The target was a sulfurtransferase from Diptera: MATYEEVKDIPNHPEKYLFDVRNESELKETGVLPASINIPLSELEKALNLPEEDFAQTYGRVKPAVDAVLIFSCKAGGRAARAANLASTLGFTNAKAYAGSWTEWQAKQS

The starting binder was a 124-residue nanobody: EVQLVESGGGLVQPGGSLRLSCAASGFPFGMYPMSWVRQAPGKGLEWIGRIPDQGSTNYNPSLESLVTISRDNSKNTLYLQMNSLRAEDTATYYCARLLGYIGSSSGIWGADVWGQGTTVTVSS

The two are predicted to dock like this:
Amino acid sequence: MATYEEVKDIPNHPEKYLFDVRNESELKETGVLPASINIPLSELEKALNLPEEDFAQTYGRVKPAVDAVLIFSCKAGGRAARAANLASTLGFTNAKAYAGSWTEWQAKQS
Amino acid sequence: EVQLVESGGGLVQPGGSLRLSCAASGFPFGMYPMSWVRQAPGKGLEWIGRIPDQGSTNYNPSLESLVTISRDNSKNTLYLQMNSLRAEDTATYYCARLLGYIGSSSGIWGADVWGQGTTVTVSS
């Protein structure tokens, strides 16, 4: 499980990845976490199986290595947990969820 | 303190070229997508383009033939190269930091930090 403090520090860690697995319309309603990359949950398996060049073209960031720290966020944590599990089944050994997700993030910005 | 400072604006003749710079400080520049936006006198904001850390720069299709956006993460600097300038390209040009990356969005949405702008005047 990723903590709020770990997620807040992501902009200082170019080796780590923060993926928001909400749909684009949700992000446009609420805003996004700093330095996050949107990969809707329905696209995640395809995304993580893309060749490096295609991943970078689609998501604006170099494709993570299988041992990279991947942190998944959504609205309330359920989709994030499913995303971390999916990434693990695809061979990503350091996938974890930000359980509090957007709801916790928003509450702690005040 | 997060800052963006544009420079390189000025007077240029029609058909001329300019390169604008945006100096960034106070944040990990390479972790954020960046955008250029302009505002002509008396008009609203017009998105020029967005550059991620990796992958292709996204451009406003109406401006794509005029502009090239690049970045140098080692110098914390964003660039806008403009060529074949016309009088209608007269505007204040702003750089902006985007908080995160959404692949289908236009570059104005999600901007959280803006520069003060640099003015380009295209006139004989």
């Amino acid at each position: 499980m990723a903590t709020y403090e770990e997620v807040k520090d992501i902009p200082n860690h170019p080796e780590k990845y923060l993926f928001d697995v909400r749909n684009e319309s949700e992000l446009k309603e609420t805003g996004v976490l700093p330095a996050s990359i949107n990969i809707p949950l329905s696209e995640l398996e395809k995304a993580l199986n893309l060749p490096e060049e295609d991943f970078a073209q689609t998501y604006g960031r170099v494709k993570p290595a299988v041992d990279a720290v991947l942190i998944f966020s959504c609205k309330a944590g359920g989709r994030a947990a499913r995303a971390a599990n999916l990434a693990s089944t695809l061979g990503f050994t350091n996938a974890k969820a930000y359980a509090g997700s957007w709801t916790e993030w928003q509450a702690k910005q005040s | 303190e997060v800052q963006l400072v544009e420079s390189g604006g000025g007077l240029v003749q029609p058909g001329g070229s300019l390169r604008l710079s945006c100096a960034a400080s106070g944040f990990p520049f390479g972790m954020y997508p960046m955008s250029w936006v302009r505002q002509a006198p008396g008009k609203g904001l017009e998105w020029i383009g967005r550059i991620p850390d990796q992958g292709s720069t996204n451009y406003n299709p109406s401006l794509e033939s005029l502009v090239t956006i690049s970045r140098d993460n080692s110098k914390n600097t964003l660039y806008l190269q403009m060529n074949s300038l016309r009088a209608e390209d007269t505007a204040t040009y702003y750089c902006a930091r985007l908080l995160g990356y959404i692949g289908s969005s236009s570059g104005i949405w999600g901007a959280d930090v803006w520069g003060q702008g640099t003015t380009v005047t295209v006139s004989s």

The site combined target loops (H13–P14, V32–N38, G60–V62) with helical residues around P11, E24–K28 and A56–Y59. The binder's CDR1 loop lay against target P11, CDR2 near target G60, and CDR3 across target V32–N38 and neighbouring helices. Numbering is sequential along each chain rather than by an antibody scheme.

Every effect reported here rests on a computed assessment of a predicted interface; neither structures nor outcomes were measured. Each step was compared with the parent, the best design up to that point.

## Step 1: Q54->L

The CDR2 substitution Q54->L left predicted affinity about the same, and the parent stayed. Both residues made a backbone-to-backbone hydrogen bond with target G60 and rested against target R61 and V62; leucine also reached target A56. A main-chain bond can survive a side-chain change, which may explain the tolerance.

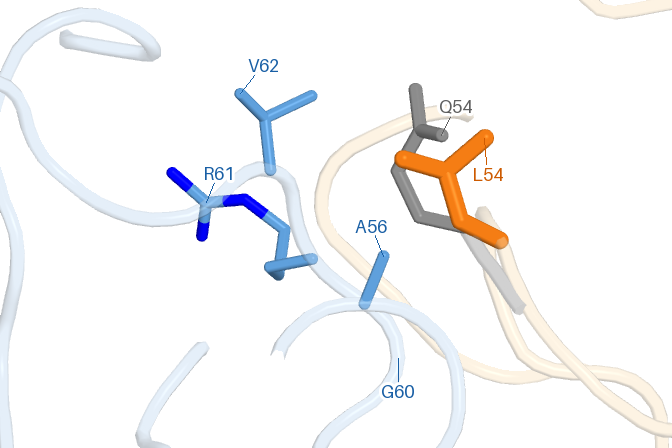
Q54->L beside target A56, G60, R61 and V62, with the old side chain gray, the new one orange and target residues blue. Each close-up shows one of several predicted models, with close polar atoms joined by dashes; the text goes by what most predictions agree on, which may be fewer bonds.

## Step 2: Y101->M

In CDR3, Y101->M was strongly disfavored by the calculation and was dropped. Tyrosine had lain against target Y59 and G60 while its backbone paired with target S36 and N38. The variant could not be placed reliably, suggesting that the ring supported this arrangement better than flexible methionine could.

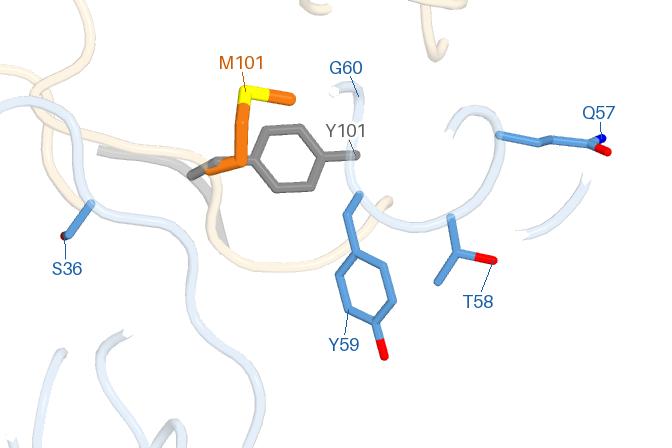
Y101->M with target S36, Y59 and G60.

## Step 3: S56->R

With S56->R in CDR2, the design was predicted to bind better and became the parent. Arginine kept the backbone hydrogen bond to target Q57 but lost serine's side-chain bond. Elsewhere, binder D53 gained a backbone bond with target G60, and binder Y32 and Y101 reached target A35 and I37, respectively. Other contacts disappeared, including binder S104's bond to target E24. The benefit may have come from these wider adjustments.

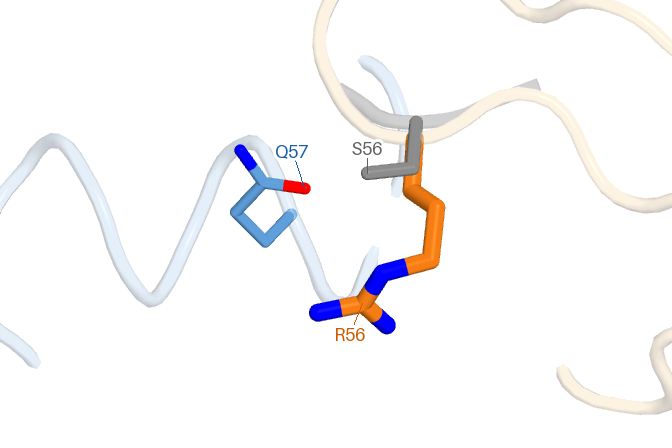
S56->R beside target Q57.

## Step 4: Y32->R and L99->N

Predicted affinity decreased sharply with Y32->R in CDR1 and L99->N in CDR3, so neither was kept. Tyrosine had touched target P11 and A35. Leucine had covered target V32 and P34, its backbone bonded to target A35. No dependable complex emerged. Both substitutions put polar groups at nonpolar surfaces, but their effects could not be separated.

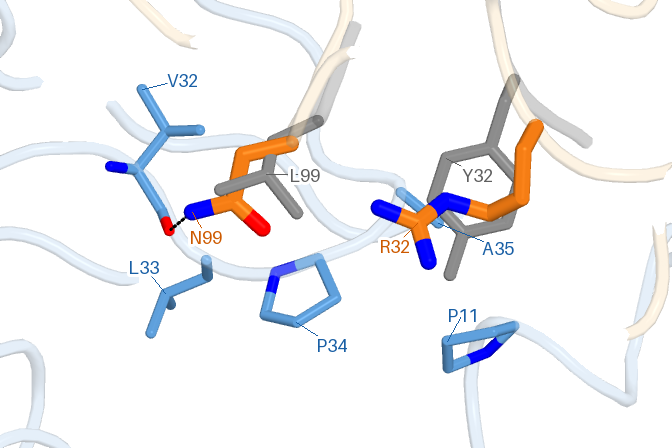
Y32->R and L99->N with target P11, V32, P34 and A35.

## Step 5: G100->L and I102->V

The CDR3 pair G100->L and I102->V underperformed badly in silico and was discarded. Glycine had grazed target V32 and S36, while isoleucine contacted target E24 and V32. The variant's placement was uncertain. Leucine might have crowded a tight spot, or the shorter valine might have given up useful packing.

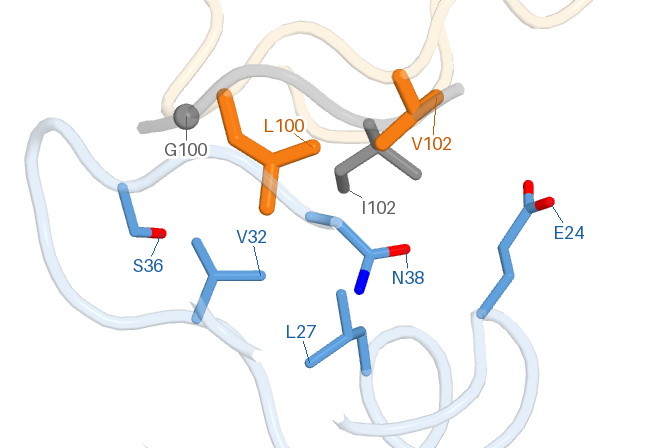
G100->L and I102->V among target E24, L27, V32, S36 and N38.

## Step 6: G30->S

The calculation was essentially indifferent to G30->S in CDR1, and glycine was retained. Neither residue touched the target consistently. Binder S104 regained its hydrogen bond to target E24, without evident benefit.

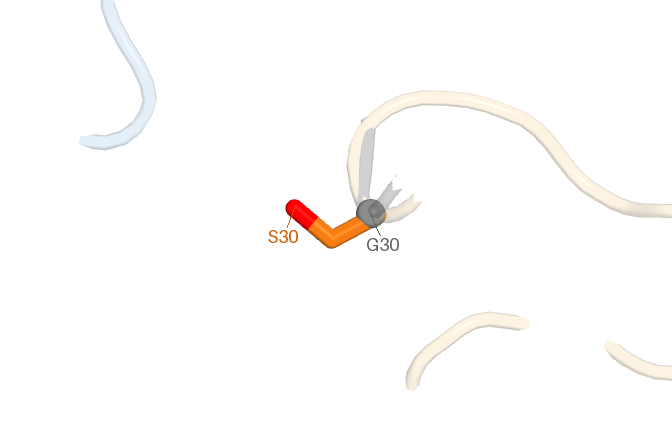
G30->S, with no target residue close enough to be drawn.

## Step 7: P28->S and R56->Y

Combining P28->S in CDR1 with R56->Y in CDR2 was inferior by the score, leaving the parent in place. Serine traded proline's packing against target P11 for hydrogen bonds to that residue's backbone and to target N12. Tyrosine lost the backbone bond to target Q57, though it lay against target Q57 and E53 and bonded to the latter. Binder D53 also lost its bond with target G60. New hydrogen bonds evidently did not make up for what was lost, though neither substitution could be blamed alone.

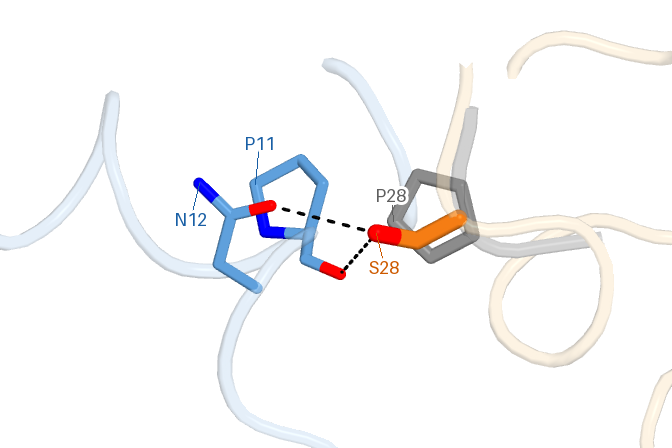
P28->S beside target P11 and N12.

## Step 8: L99->T and W109->D

A variant carrying L99->T and W109->D in CDR3 was predicted to bind far worse and was set aside. Leucine had covered target V32 and P34, and tryptophan target L27, K28 and V32. Smaller, more polar replacements plausibly stripped away hydrophobic contact, but there was no trustworthy structure to confirm this.

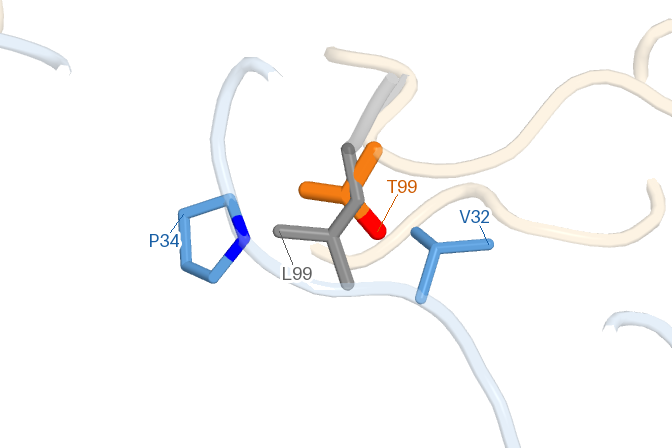
L99->T near target V32 and P34, with the variant laid onto the parent's pose.

## Step 9: I102->D

I102->D in CDR3 caused a large decrease in predicted affinity and was rejected. Isoleucine had sat against target E24 and V32; the variant had no well-defined position. Aspartate would bring negative charge beside a glutamate and a nonpolar valine, probably suiting neither.

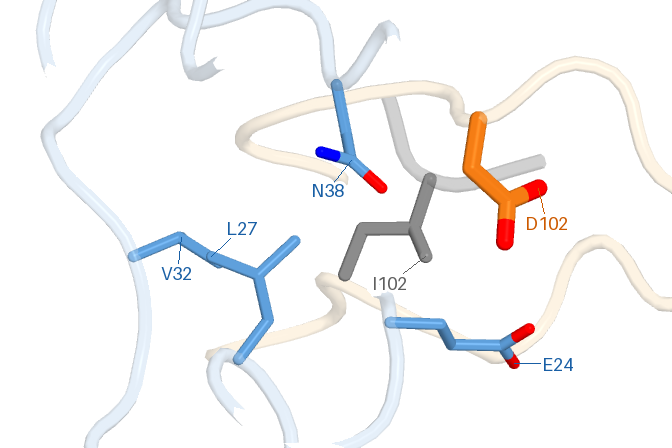
I102->D with target E24, L27, V32 and N38.

## Step 10: L98->N and S105->Q

Together, L98->N and S105->Q in CDR3 outperformed the parent in silico, and both were carried forward. Position 98 had no consistent target contact before or after, and the new glutamine only brushed target E24. Binder D53 lost its bond with target G60. These contacts did not explain the gain.

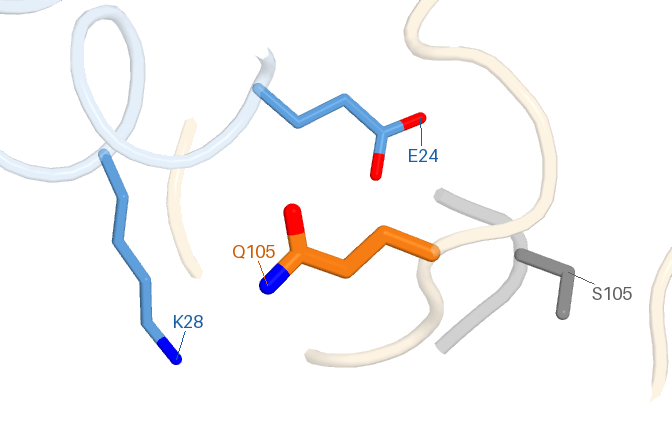
S105->Q near target E24 and K28, with the old binder laid onto the new pose.

## Step 11: L99->T

On its own, L99->T was far inferior by the score and was not adopted. No reliable binding geometry remained, so this substitution was damaging even with binder W109 intact. Short, branched threonine probably could not reproduce leucine's fit against target V32 and P34.

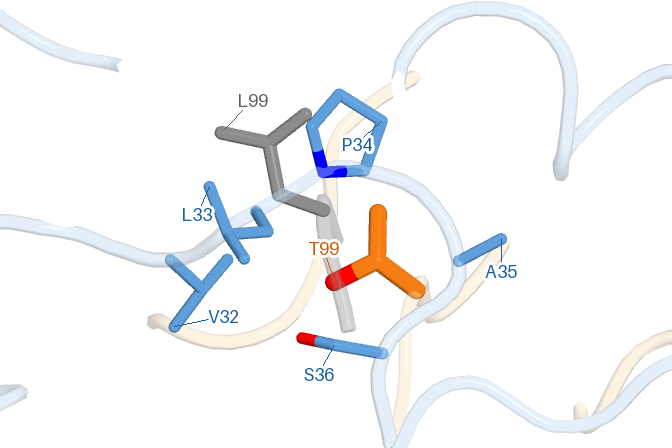
L99->T beside target V32 through S36.

## Step 12: Y32->M and L99->Q

The calculation heavily disfavored Y32->M with L99->Q, and the parent stood. The original residues had met target P11, V32, P34 and A35; their replacements' contacts could not be established. Methionine lacks tyrosine's flat ring and glutamine is more polar than leucine, so either could have mattered.

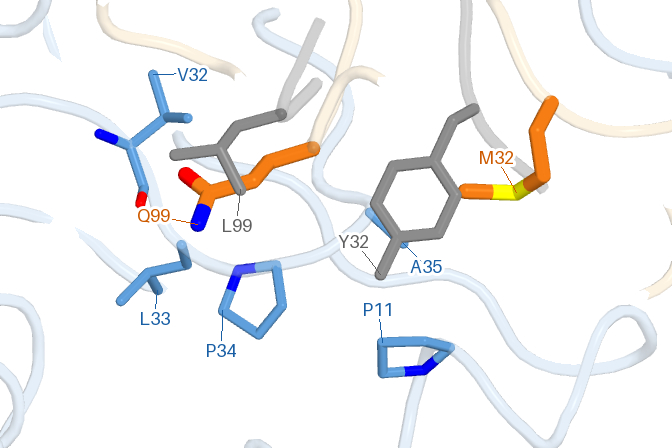
Y32->M and L99->Q with target P11, V32, P34 and A35.

## Step 13: Y32->L

With Y32->L alone, the nanobody was predicted to bind much worse, so tyrosine stayed. The variant had no convincing placement. Hydrophobicity was apparently insufficient beside target P11 and A35, perhaps because aromatic rings stack particularly well against proline.

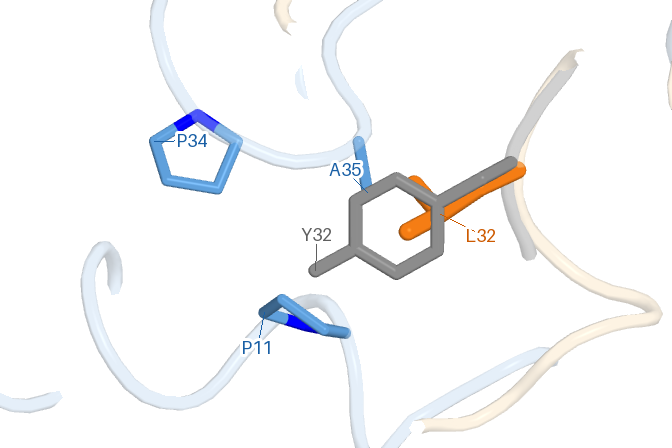
Y32->L near target P11, P34 and A35, with the variant laid onto the parent's pose.

## Step 14: G55->Y and L99->E

G55->Y in CDR2 plus L99->E in CDR3 greatly underperformed in silico and went no further. Glycine had only skimmed target A56 and Q57, and the new complex was too uncertain to interpret. A charge against nonpolar target V32 and P34 was a likely liability, although tyrosine's bulk could also have contributed.

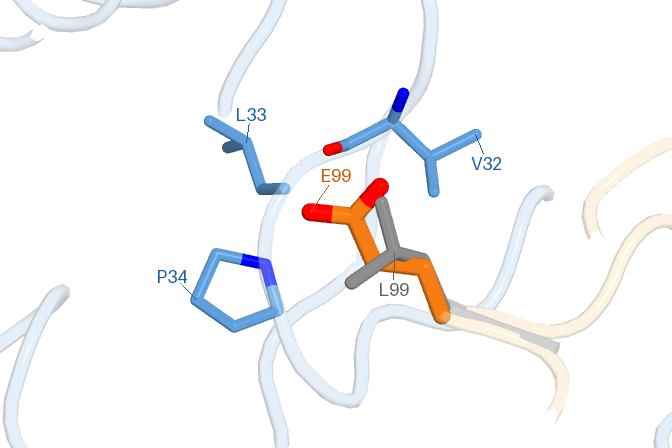
L99->E beside target V32, L33 and P34.

## Step 15: G103->P

Predicted affinity increased greatly with G103->P in CDR3, which entered the parent. Glycine had made no lasting contact, whereas proline nestled against target N38, T58 and Y59. Binder I102 also reached target N38, and binder D53 recovered its backbone bond with target G60, while binder Y32 lost touch with target A35. Proline probably helped by filling unused space, and may also have stiffened the loop.

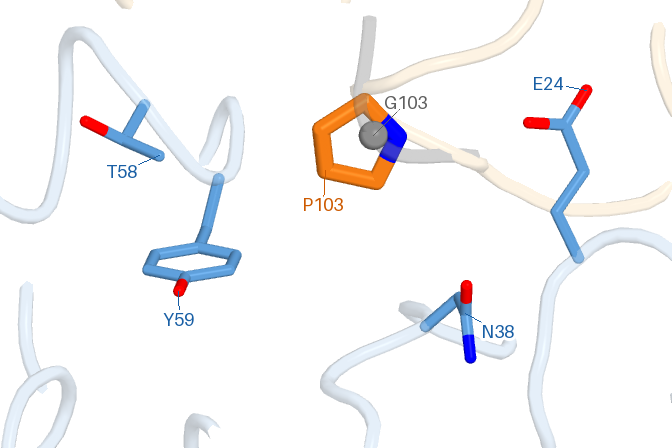
G103->P with target E24, N38, T58 and Y59.

## Step 16: P52->N

The CDR2 substitution P52->N was far inferior by the score and was not kept. Proline had pressed against target G60, which asparagine scarcely reached. Binder D53 and Q54 both lost their backbone bonds with that glycine, and Q54 left target V62. A new salt bridge from binder D53 to target R61 did not compensate. Proline may have held the loop in shape for backbone pairing.

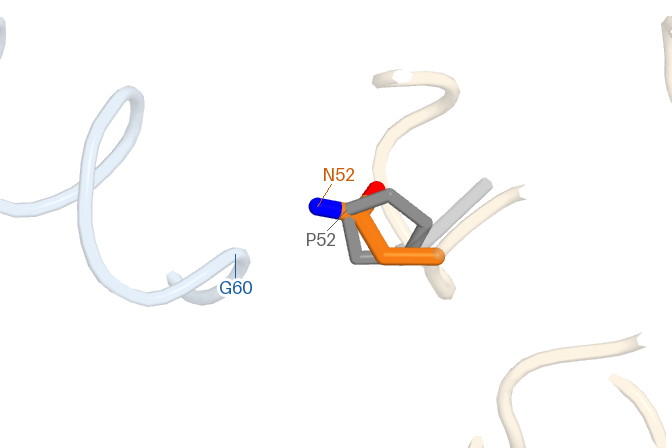
P52->N beside target G60.

## The resulting design

The best design came from step 15, carried S56->R, L98->N, G103->P and S105->Q, and was predicted to bind far better than the start, with a confidently modelled interface.

Its sequence was: EVQLVESGGGLVQPGGSLRLSCAASGFPFGMYPMSWVRQAPGKGLEWIGRIPDQGRTNYNPSLESLVTISRDNSKNTLYLQMNSLRAEDTATYYCARNLGYIPSQSGIWGADVWGQGTTVTVSS

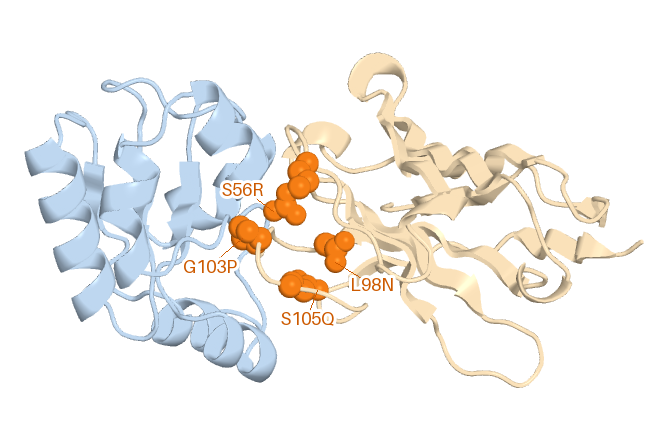
The whole final complex, with the target pale blue, the binder pale orange and side chains that differ from the start as orange spheres.

## What this target wants

The predictions favored backbone hydrogen bonds surrounded by close packing. In CDR3, this meant leucine at 99 against target V32 and P34, tyrosine at 101 pairing its backbone with target S36 and N38, nonpolar isoleucine at 102, and proline at 103 against target N38, T58 and Y59. Binder W109 covered target L27 and K28, though it was never changed alone.

In CDR1, the calculation preferred aromatic tyrosine at 32 beside target P11. In CDR2, it preferred proline at 52, backbone pairing with target G60, and arginine over serine at 56. Binder positions 30 and 54 each tolerated the one alternative tried.

The predictions argued against removing the rings at binder positions 32, 52 or 101, placing an acid at 102 near target E24, or putting a polar side chain at 99, where only threonine was tested alone. Extra polar contacts were not favored when they came at the cost of packing and the backbone bonds to target G60.